Edits to a minibinder against a Crinkler effector N-terminal domain protein

The target is a Crinkler effector protein N-terminal domain-containing protein from Agaricales.

Target sequence: MKLNCLIEGESDVFVVPVGPEDVVSDLKKSIQSERVLGSLKDIDPHTLALWKPKNLNLIAAKPRNALVEHIGFLGDELSKFADELEAVDSVFSIFSTQPLRDYIHIIVKVPRTSE

Starting binder sequence: SLERQERRLQKKYDKYDKRANKEFKIAERLTELIENSSSKKEKKKLKKKLKKVKKVLAAINIKLLKVIMKLVVVYRAQRREAANN

The two are predicted to dock like this:
Amino acid sequence: MKLNCLIEGESDVFVVPVGPEDVVSDLKKSIQSERVLGSLKDIDPHTLALWKPKNLNLIAAKPRNALVEHIGFLGDELSKFADELEAVDSVFSIFSTQPLRDYIHIIVKVPRTSE
Amino acid sequence: SLERQERRLQKKYDKYDKRANKEFKIAERLTELIENSSSKKEKKKLKKKLKKVKKVLAAINIKLLKVIMKLVVVYRAQRREAANN
């Protein structure tokens, strides 16, 4: 299974493969590893918050600025249109089949390092 | 009132969300059928159906996103009003 991931505030969609035994904690590690040379350098994977859009259908191939603007505009209201995934949950239980490749499957929120 | 605006927008949101979810399930089923088909003729027919479903989804998603953005504006206005009380 392959999941289209997008870090909040970024415009570059990246793909993370997941196996049938993977839990969300494993997915966080895979996401961090995919971006270890970039924005997730020195980030502890377990501090990542993963959000599954439930009613927010973002097209992965949209122009980069549109994705940043739409997700950034939501801000604190993201929880009204997406569900935060629990670290121990099975990824295949959350995504029972390969989701449509046209859309964002995971929004990644990185913890703030300053106030 | 902001509460009446929210209720109206929430009804539109629920309507478009329900329609989108129905089309998503159809698109996922068609994708699976295409992957499991051994017939080039059947795959072509299924791909044509899938293209139509994706076009309908795109139209619904545009409307849904507009409603979502309007809801966010209303939620923020409600929060500002509550903070002034």

All structures and binding outcomes described here are computed by a model, and none has been measured.

Trial 1. The edit L65W replaces Leu65, in the binder's second helix, which rests against target His70. If we introduce it, we see much tighter predicted binding, and this design becomes the template, the best so far and the base for further edits. Trp65 keeps His70, reaches target Leu58 and Leu74, and hydrogen-bonds to the Leu58 backbone. The indole probably suits this site because it combines a broad nonpolar face with an NH donor.

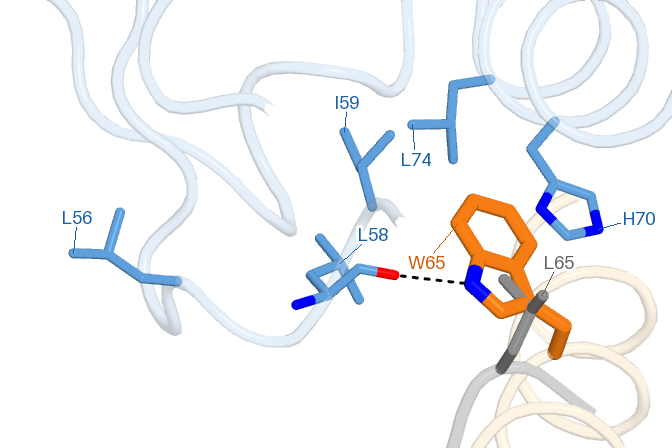
L65W beside target Leu58, His70 and Leu74, with the old side chain in gray, the new one in orange and target residues in blue. Dashes in these pictures mark polar contacts in a single prediction; only those that persist from model to model count as bonds in the text.

Trial 2. V73I lengthens binder Val73, which only grazes target Phe73. With this edit, the predicted hold on the target is essentially unchanged, and the template stays. Ile73 does settle against the aromatic ring, but the added contact seems to matter little.

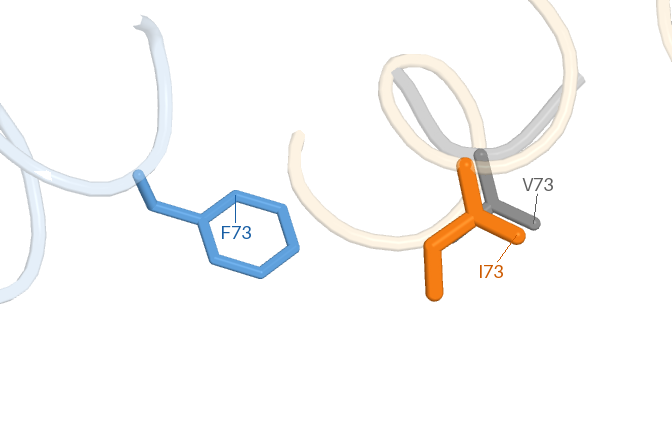
V73I beside target Phe73.

Trial 3. E28F/V72I alters both binder helices. Glu28 lies against target Leu100, and Val72 sits among target Phe73, Glu77 and Phe81. Given these edits, the binder is predicted to bind worse, so neither is kept. Phe28 still meets Leu100, while Ile72 retains the valine's partners and adds target Leu74. The contacts do not explain the decline, and either edit could be responsible.

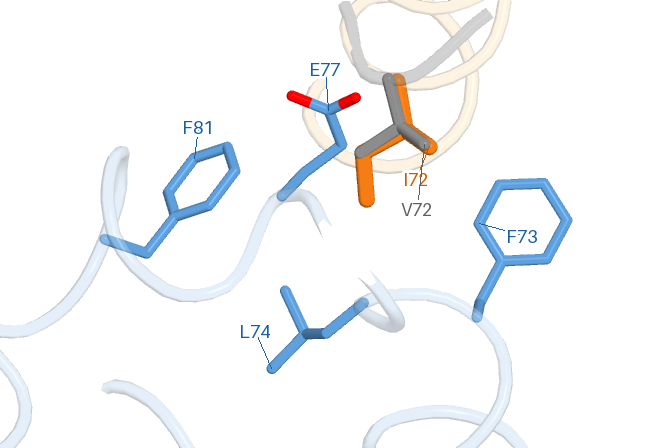
V72I among target Phe73, Leu74, Glu77 and Phe81.

Trial 4. A20N/R79K changes binder Ala20, at the fringe of target Asn57, and Arg79, which forms a salt bridge with target Glu77. Predicted affinity following these edits turns out lower, and the template stands. Asn20 hydrogen-bonds to Asn57 and Lys79 preserves the bridge, although binder Thr31 leaves target Leu100. Burying a polar amide may cost more than its bond returns, but this trial cannot separate the edits.

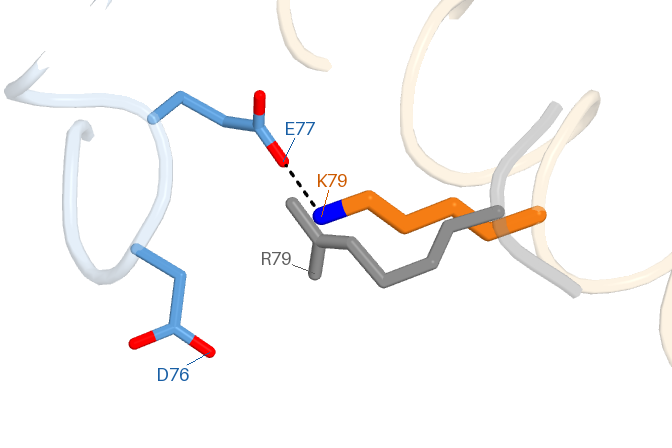
R79K near target Asp76 and Glu77.

Trial 5. Y13W enlarges Tyr13, a residue of the binder's first helix that leans on target Phe81. On introducing it, we see looser predicted binding, and the tyrosine is retained. Trp13 touches target Asn55 as well as Phe81, but farther along the helix binder Phe24 loses target Asn57 and Thr31 loses target Leu100. The larger ring may nudge the helix out of position.

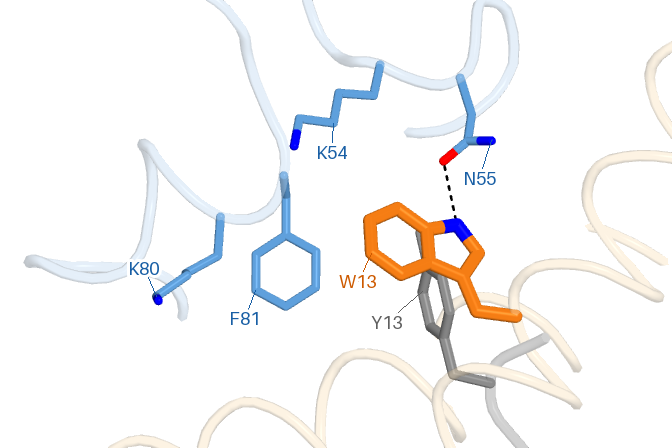
Y13W with target Lys54, Asn55, Lys80 and Phe81.

Trial 6. W65N puts a small amide in place of binder Trp65, which spans target Leu58, His70 and Leu74 and bonds to the Leu58 backbone. With this edit, the modelled hold loosens, and the template is unchanged. Asn65 touches only His70. Asparagine can donate hydrogen bonds, but it is probably too short to reach that backbone or cover the leucines.

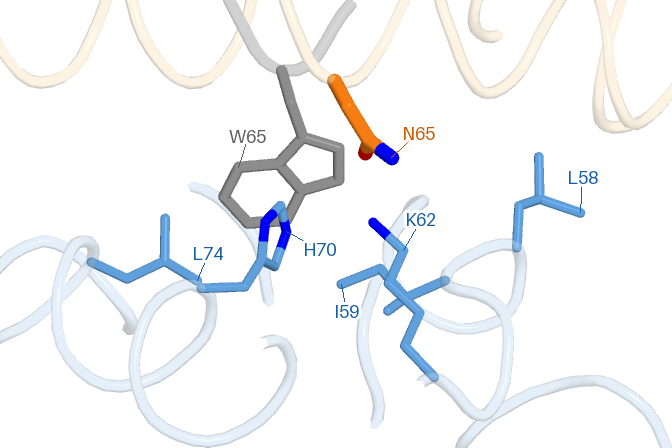
W65N with target Leu58, Ile59, Lys62, His70 and Leu74.

Trial 7. A27L/W65F changes binder Ala27, which skims target Leu100, and Trp65, lodged among target Leu58, His70 and Leu74. If the binder is given this pair, it is expected to bind far worse, and both edits are dropped. Phe65 keeps Leu58 and His70 but loses Leu74 and, having no donor, the backbone bond. Leu27 meets Leu100, while binder Thr31 and Lys54 lose nonpolar contact with target Leu100 and Asp102, respectively. Both sites may contribute.

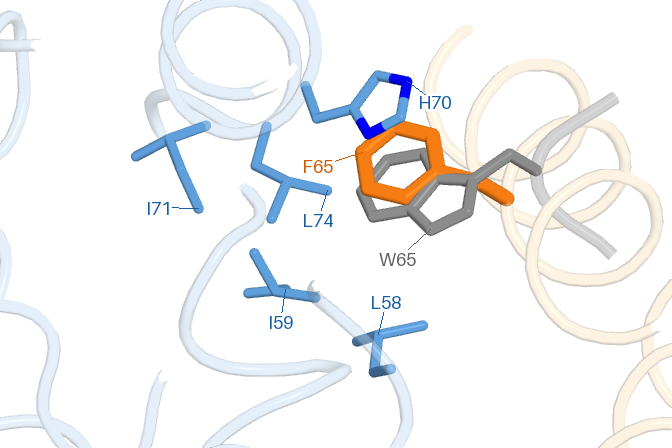
W65F with target Leu58, Ile59, His70, Ile71 and Leu74.

Trial 8. R79K is now made alone, at the binder arginine paired with target Glu77. Computed affinity turns out about the same, so the template keeps Arg79. Lysine maintains the salt bridge, suggesting that either positive side chain serves. This points to A20N as the likelier cause of the decline in trial 4.

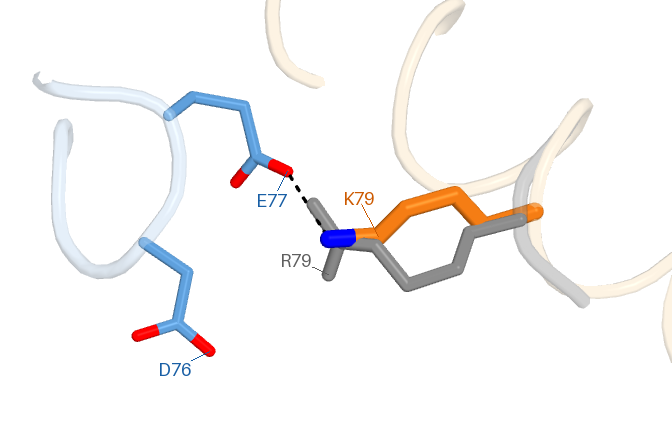
R79K beside target Asp76 and Glu77.

Trial 9. N61Y/R79Y replaces binder Asn61, which hydrogen-bonds to the backbone of target Asn57, and Arg79, the partner of target Glu77. If we introduce both tyrosines, we see much looser predicted binding, and neither is adopted. Tyr61 lies against target Asn57 and Tyr103 without the bond, and Tyr79 only brushes target Glu77 and Lys80. Binder Arg76 takes up a salt bridge to Glu77, apparently without making up for the lost polar interactions.

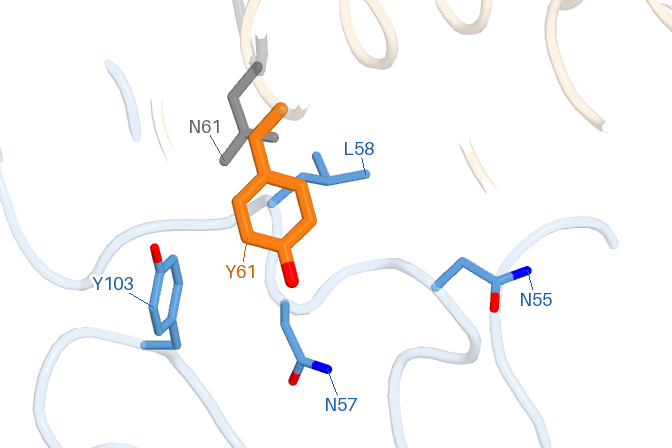
N61Y with target Asn55, Asn57, Leu58 and Tyr103.

Trial 10. D17N/I68V neutralizes binder Asp17, hydrogen-bonded to target Asn55, and shortens Ile68, which abuts target Phe81. With these edits, the predicted hold loosens, and the template remains. Both new residues keep their partners, while binder Thr31 and Met69 part from target Leu100 and Glu69. Valine may fill the space beside Phe81 less well, but neither edit is isolated.

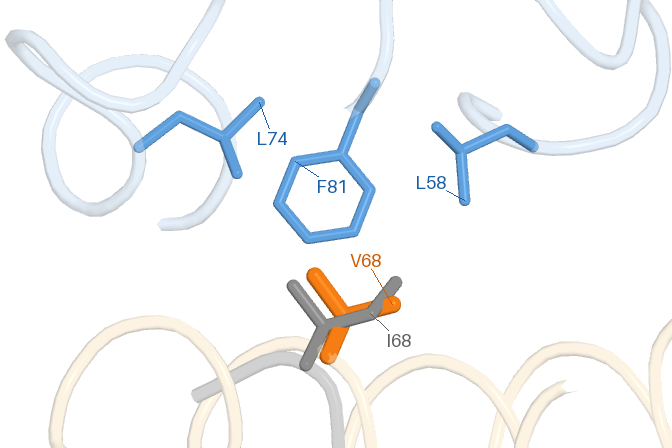
I68V with target Leu58, Leu74 and Phe81.

Trial 11. W65F alone again replaces the binder indole that joins target Leu58, His70 and Leu74. Given this edit, the binder is predicted to bind worse, so Trp65 stays. Phe65 contacts only His70 and makes no backbone bond. Leucine, asparagine and phenylalanine all fall short here, which suggests that tryptophan's reach and donor work together. The drop is smaller than in trial 7, so A27L may have added to that one.

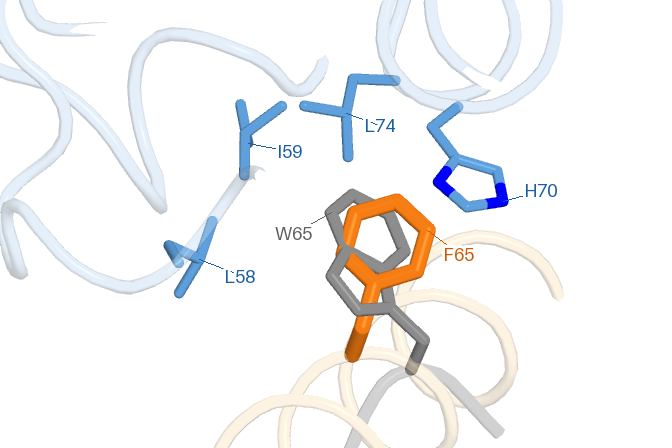
W65F with target Leu58, Ile59, His70 and Leu74.

Trial 12. V72Y puts a large ring at binder Val72, which nestles among target Phe73, Glu77 and Phe81. Predicted affinity following the edit turns out far lower, and the valine is kept. Tyr72 retains only Phe73, and binder Arg76 loses its hydrogen bond to that residue's backbone. The site appears too tight for a ring. Crowding could also underlie the milder decline in trial 3, which included Ile72.

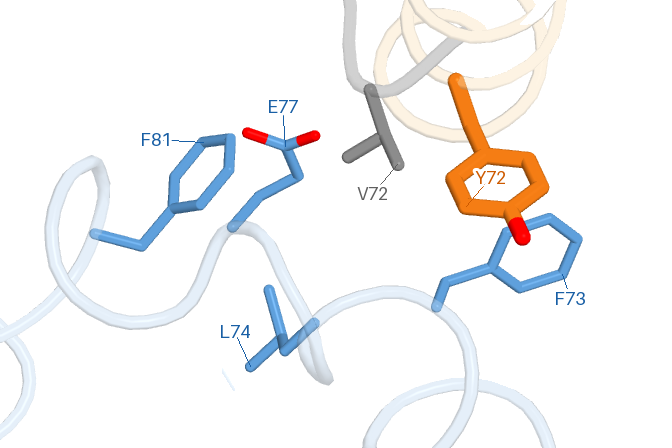
V72Y with target Phe73, Leu74, Glu77 and Phe81.

Trial 13. D17T/L64R changes binder Asp17, which hydrogen-bonds to target Asn55, and Leu64, in only faint contact with target Leu58. If we introduce the pair, we see tighter predicted binding, and this design becomes the template. Thr17 gives up the Asn55 bond, but Arg64 lies along Leu58 and hydrogen-bonds to both the backbone and side chain of target Asn57. Binder Asn21 also gains a bond to Asn57. Arginine's long stem and donor-rich tip plausibly suit this partly polar loop, though the gain belongs to the two edits jointly.

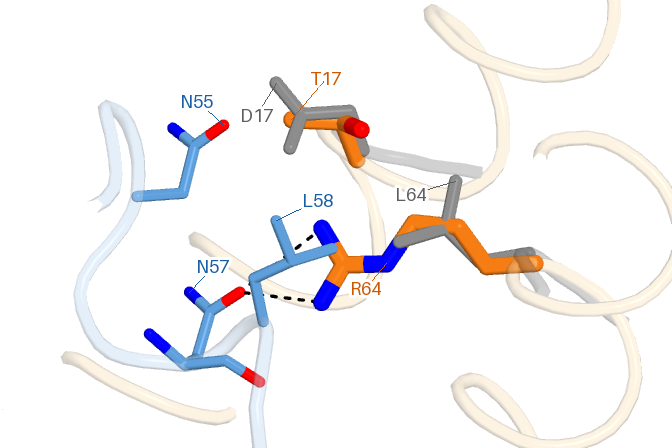
L64R and D17T with target Asn55, Asn57 and Leu58.

Trial 14. N61R lengthens binder Asn61, which bonds to the backbone of target Asn57. With this edit, the modelled hold loosens sharply, and the template stands. Arg61 touches target Ala60 instead, and binder Trp65, one turn away, loses both its bond and its packing with target Leu58. Together with the tyrosine of trial 9, this suggests that a compact polar residue fits this part of the loop better than a large one.

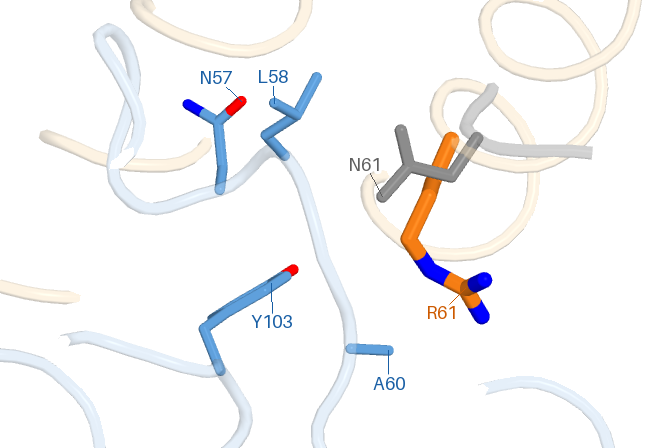
N61R with target Asn57, Leu58, Ala60 and Tyr103.

Trial 15. N21G/A27K changes binder Asn21, hydrogen-bonded to target Asn57, and Ala27, at the edge of target Leu100. If the binder is given these edits, it is expected to bind much worse, and neither is carried forward. Lys27 forms a salt bridge with target Asp102, but Gly21 cannot keep the Asn57 bond. Binder Phe24 loses target Leu56, and Glu28 and Thr31 leave Leu100. Glycine may weaken the helix, or lysine may pull it aside.

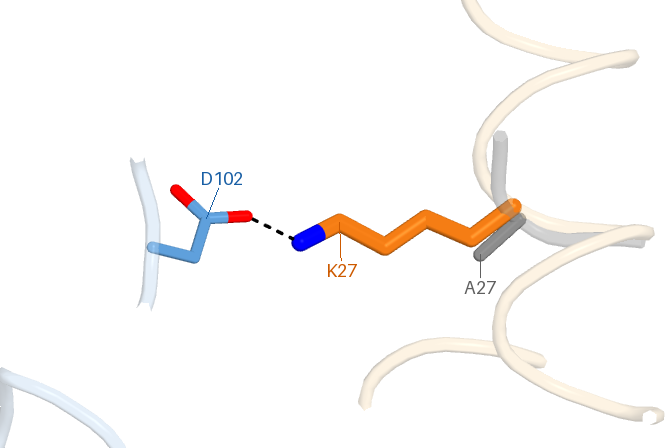
A27K near target Asp102, with the old binder superimposed on the new pose.

Trial 16. F24I replaces binder Phe24, whose ring contacts target Leu56, Asn57, Leu100 and Tyr103. Computed affinity following this edit turns out far lower, so Phe24 remains. Ile24 hardly reaches Asn57 and misses the rest, and binder Asn21 loses its bond to Asn57. Hydrophobicity alone seems insufficient, since the branched side chain cannot span the two target loops as the flat ring does.

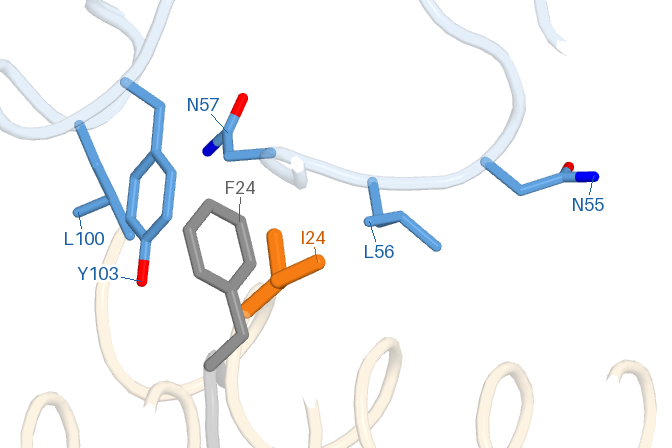
F24I with target Asn55, Leu56, Asn57, Leu100 and Tyr103.

Trial 17. N21E/W65F replaces binder Asn21 and Trp65, which hydrogen-bond to target Asn57 and the target Leu58 backbone, respectively. On introducing both, we see much looser predicted binding, and the template is unchanged. Glu21 only skims target Asn55, while Phe65 touches target Leu58, Ile59 and His70, and neither bond survives. W65F alone cost less on the earlier template, so losing Asn21 probably adds to the decline.

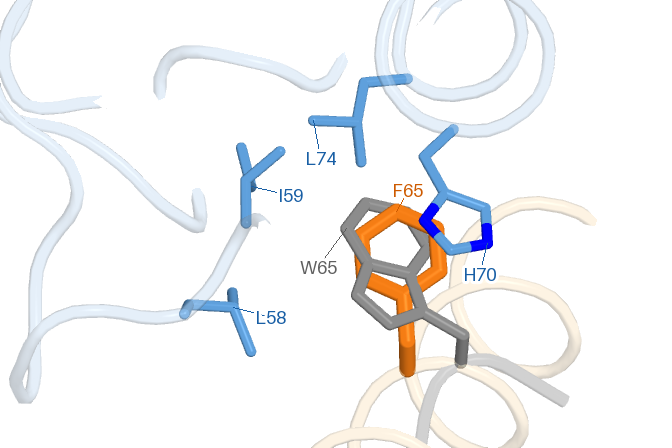
W65F with target Leu58, Ile59, His70 and Leu74.

Trial 18. L57R puts a charge on binder Leu57, which lightly touches target Asn57 and Tyr103. With this edit, the predicted hold loosens greatly, and the leucine stays. Arg57 gains a salt bridge to target Asp102, but binder Lys54 no longer lies against that aspartate, and Asn61 loses its backbone bond to target Asn57. The new pairing may disturb established contacts, and the leucine may also support the binder's own fold.

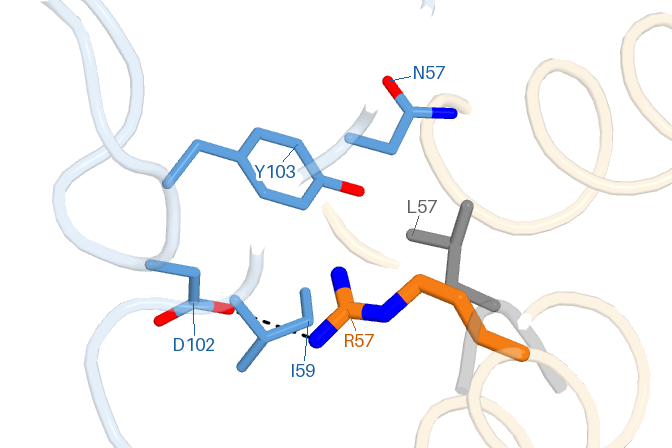
L57R with target Asn57, Ile59, Asp102 and Tyr103.

Trial 19. A27I/K54Q changes binder Ala27, marginally in contact with target Leu100, and Lys54, which lies against target Asp102 and forms a salt bridge with it. Given these edits, the binder is predicted to bind about as well as before, and the template is retained. Ile27 rests on Leu100, and Gln54 replaces the bridge with a hydrogen bond. Each edit may be harmless, or their effects may cancel.

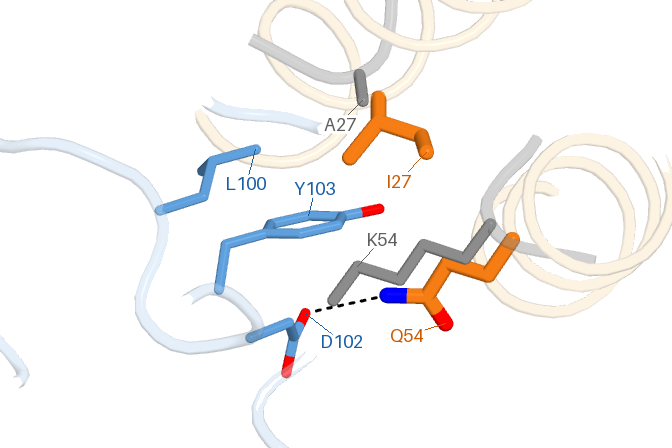
K54Q and A27I with target Leu100, Asp102 and Tyr103.

The best design overall is that of trial 13, which differs from the start by D17T/L64R/L65W. It is predicted to bind far better than the starting design, and its interface is modelled with confidence.

Final binder sequence: SLERQERRLQKKYDKYTKRANKEFKIAERLTELIENSSSKKEKKKLKKKLKKVKKVLAAINIKRWKVIMKLVVVYRAQRREAANN

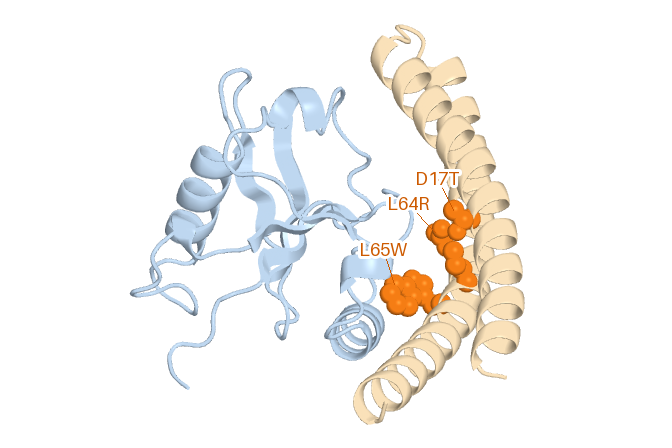
The final complex, with the target in pale blue, the binder in pale orange and side chains that differ from the start as orange spheres.

The predictions favor a binder that engages the target's Asn57 and Leu58 loop through both packing and hydrogen bonds. Binder position 65 calls for tryptophan, which bonds to the Leu58 backbone and reaches target His70 and Leu74. Position 24 calls for a flat ring such as phenylalanine, spanning target Leu56, Asn57, Leu100 and Tyr103. Target Asn57 is best served by compact amides at binder positions 21 and 61 and by arginine at 64, although the evidence for 21 and 64 comes only from paired edits.

Around target Phe73 and Phe81, the models favor snug packing by binder Tyr13, Ile68 and Val72, with Tyr75 alongside. Either arginine or lysine at binder position 79 can pair with target Glu77. The predictions disfavor larger residues at binder positions 13, 61 and 72, and smaller ones at 24 and 65. They also disfavor designs that gain a salt bridge to target Asp102 from binder position 27 or 57 while giving up existing contacts.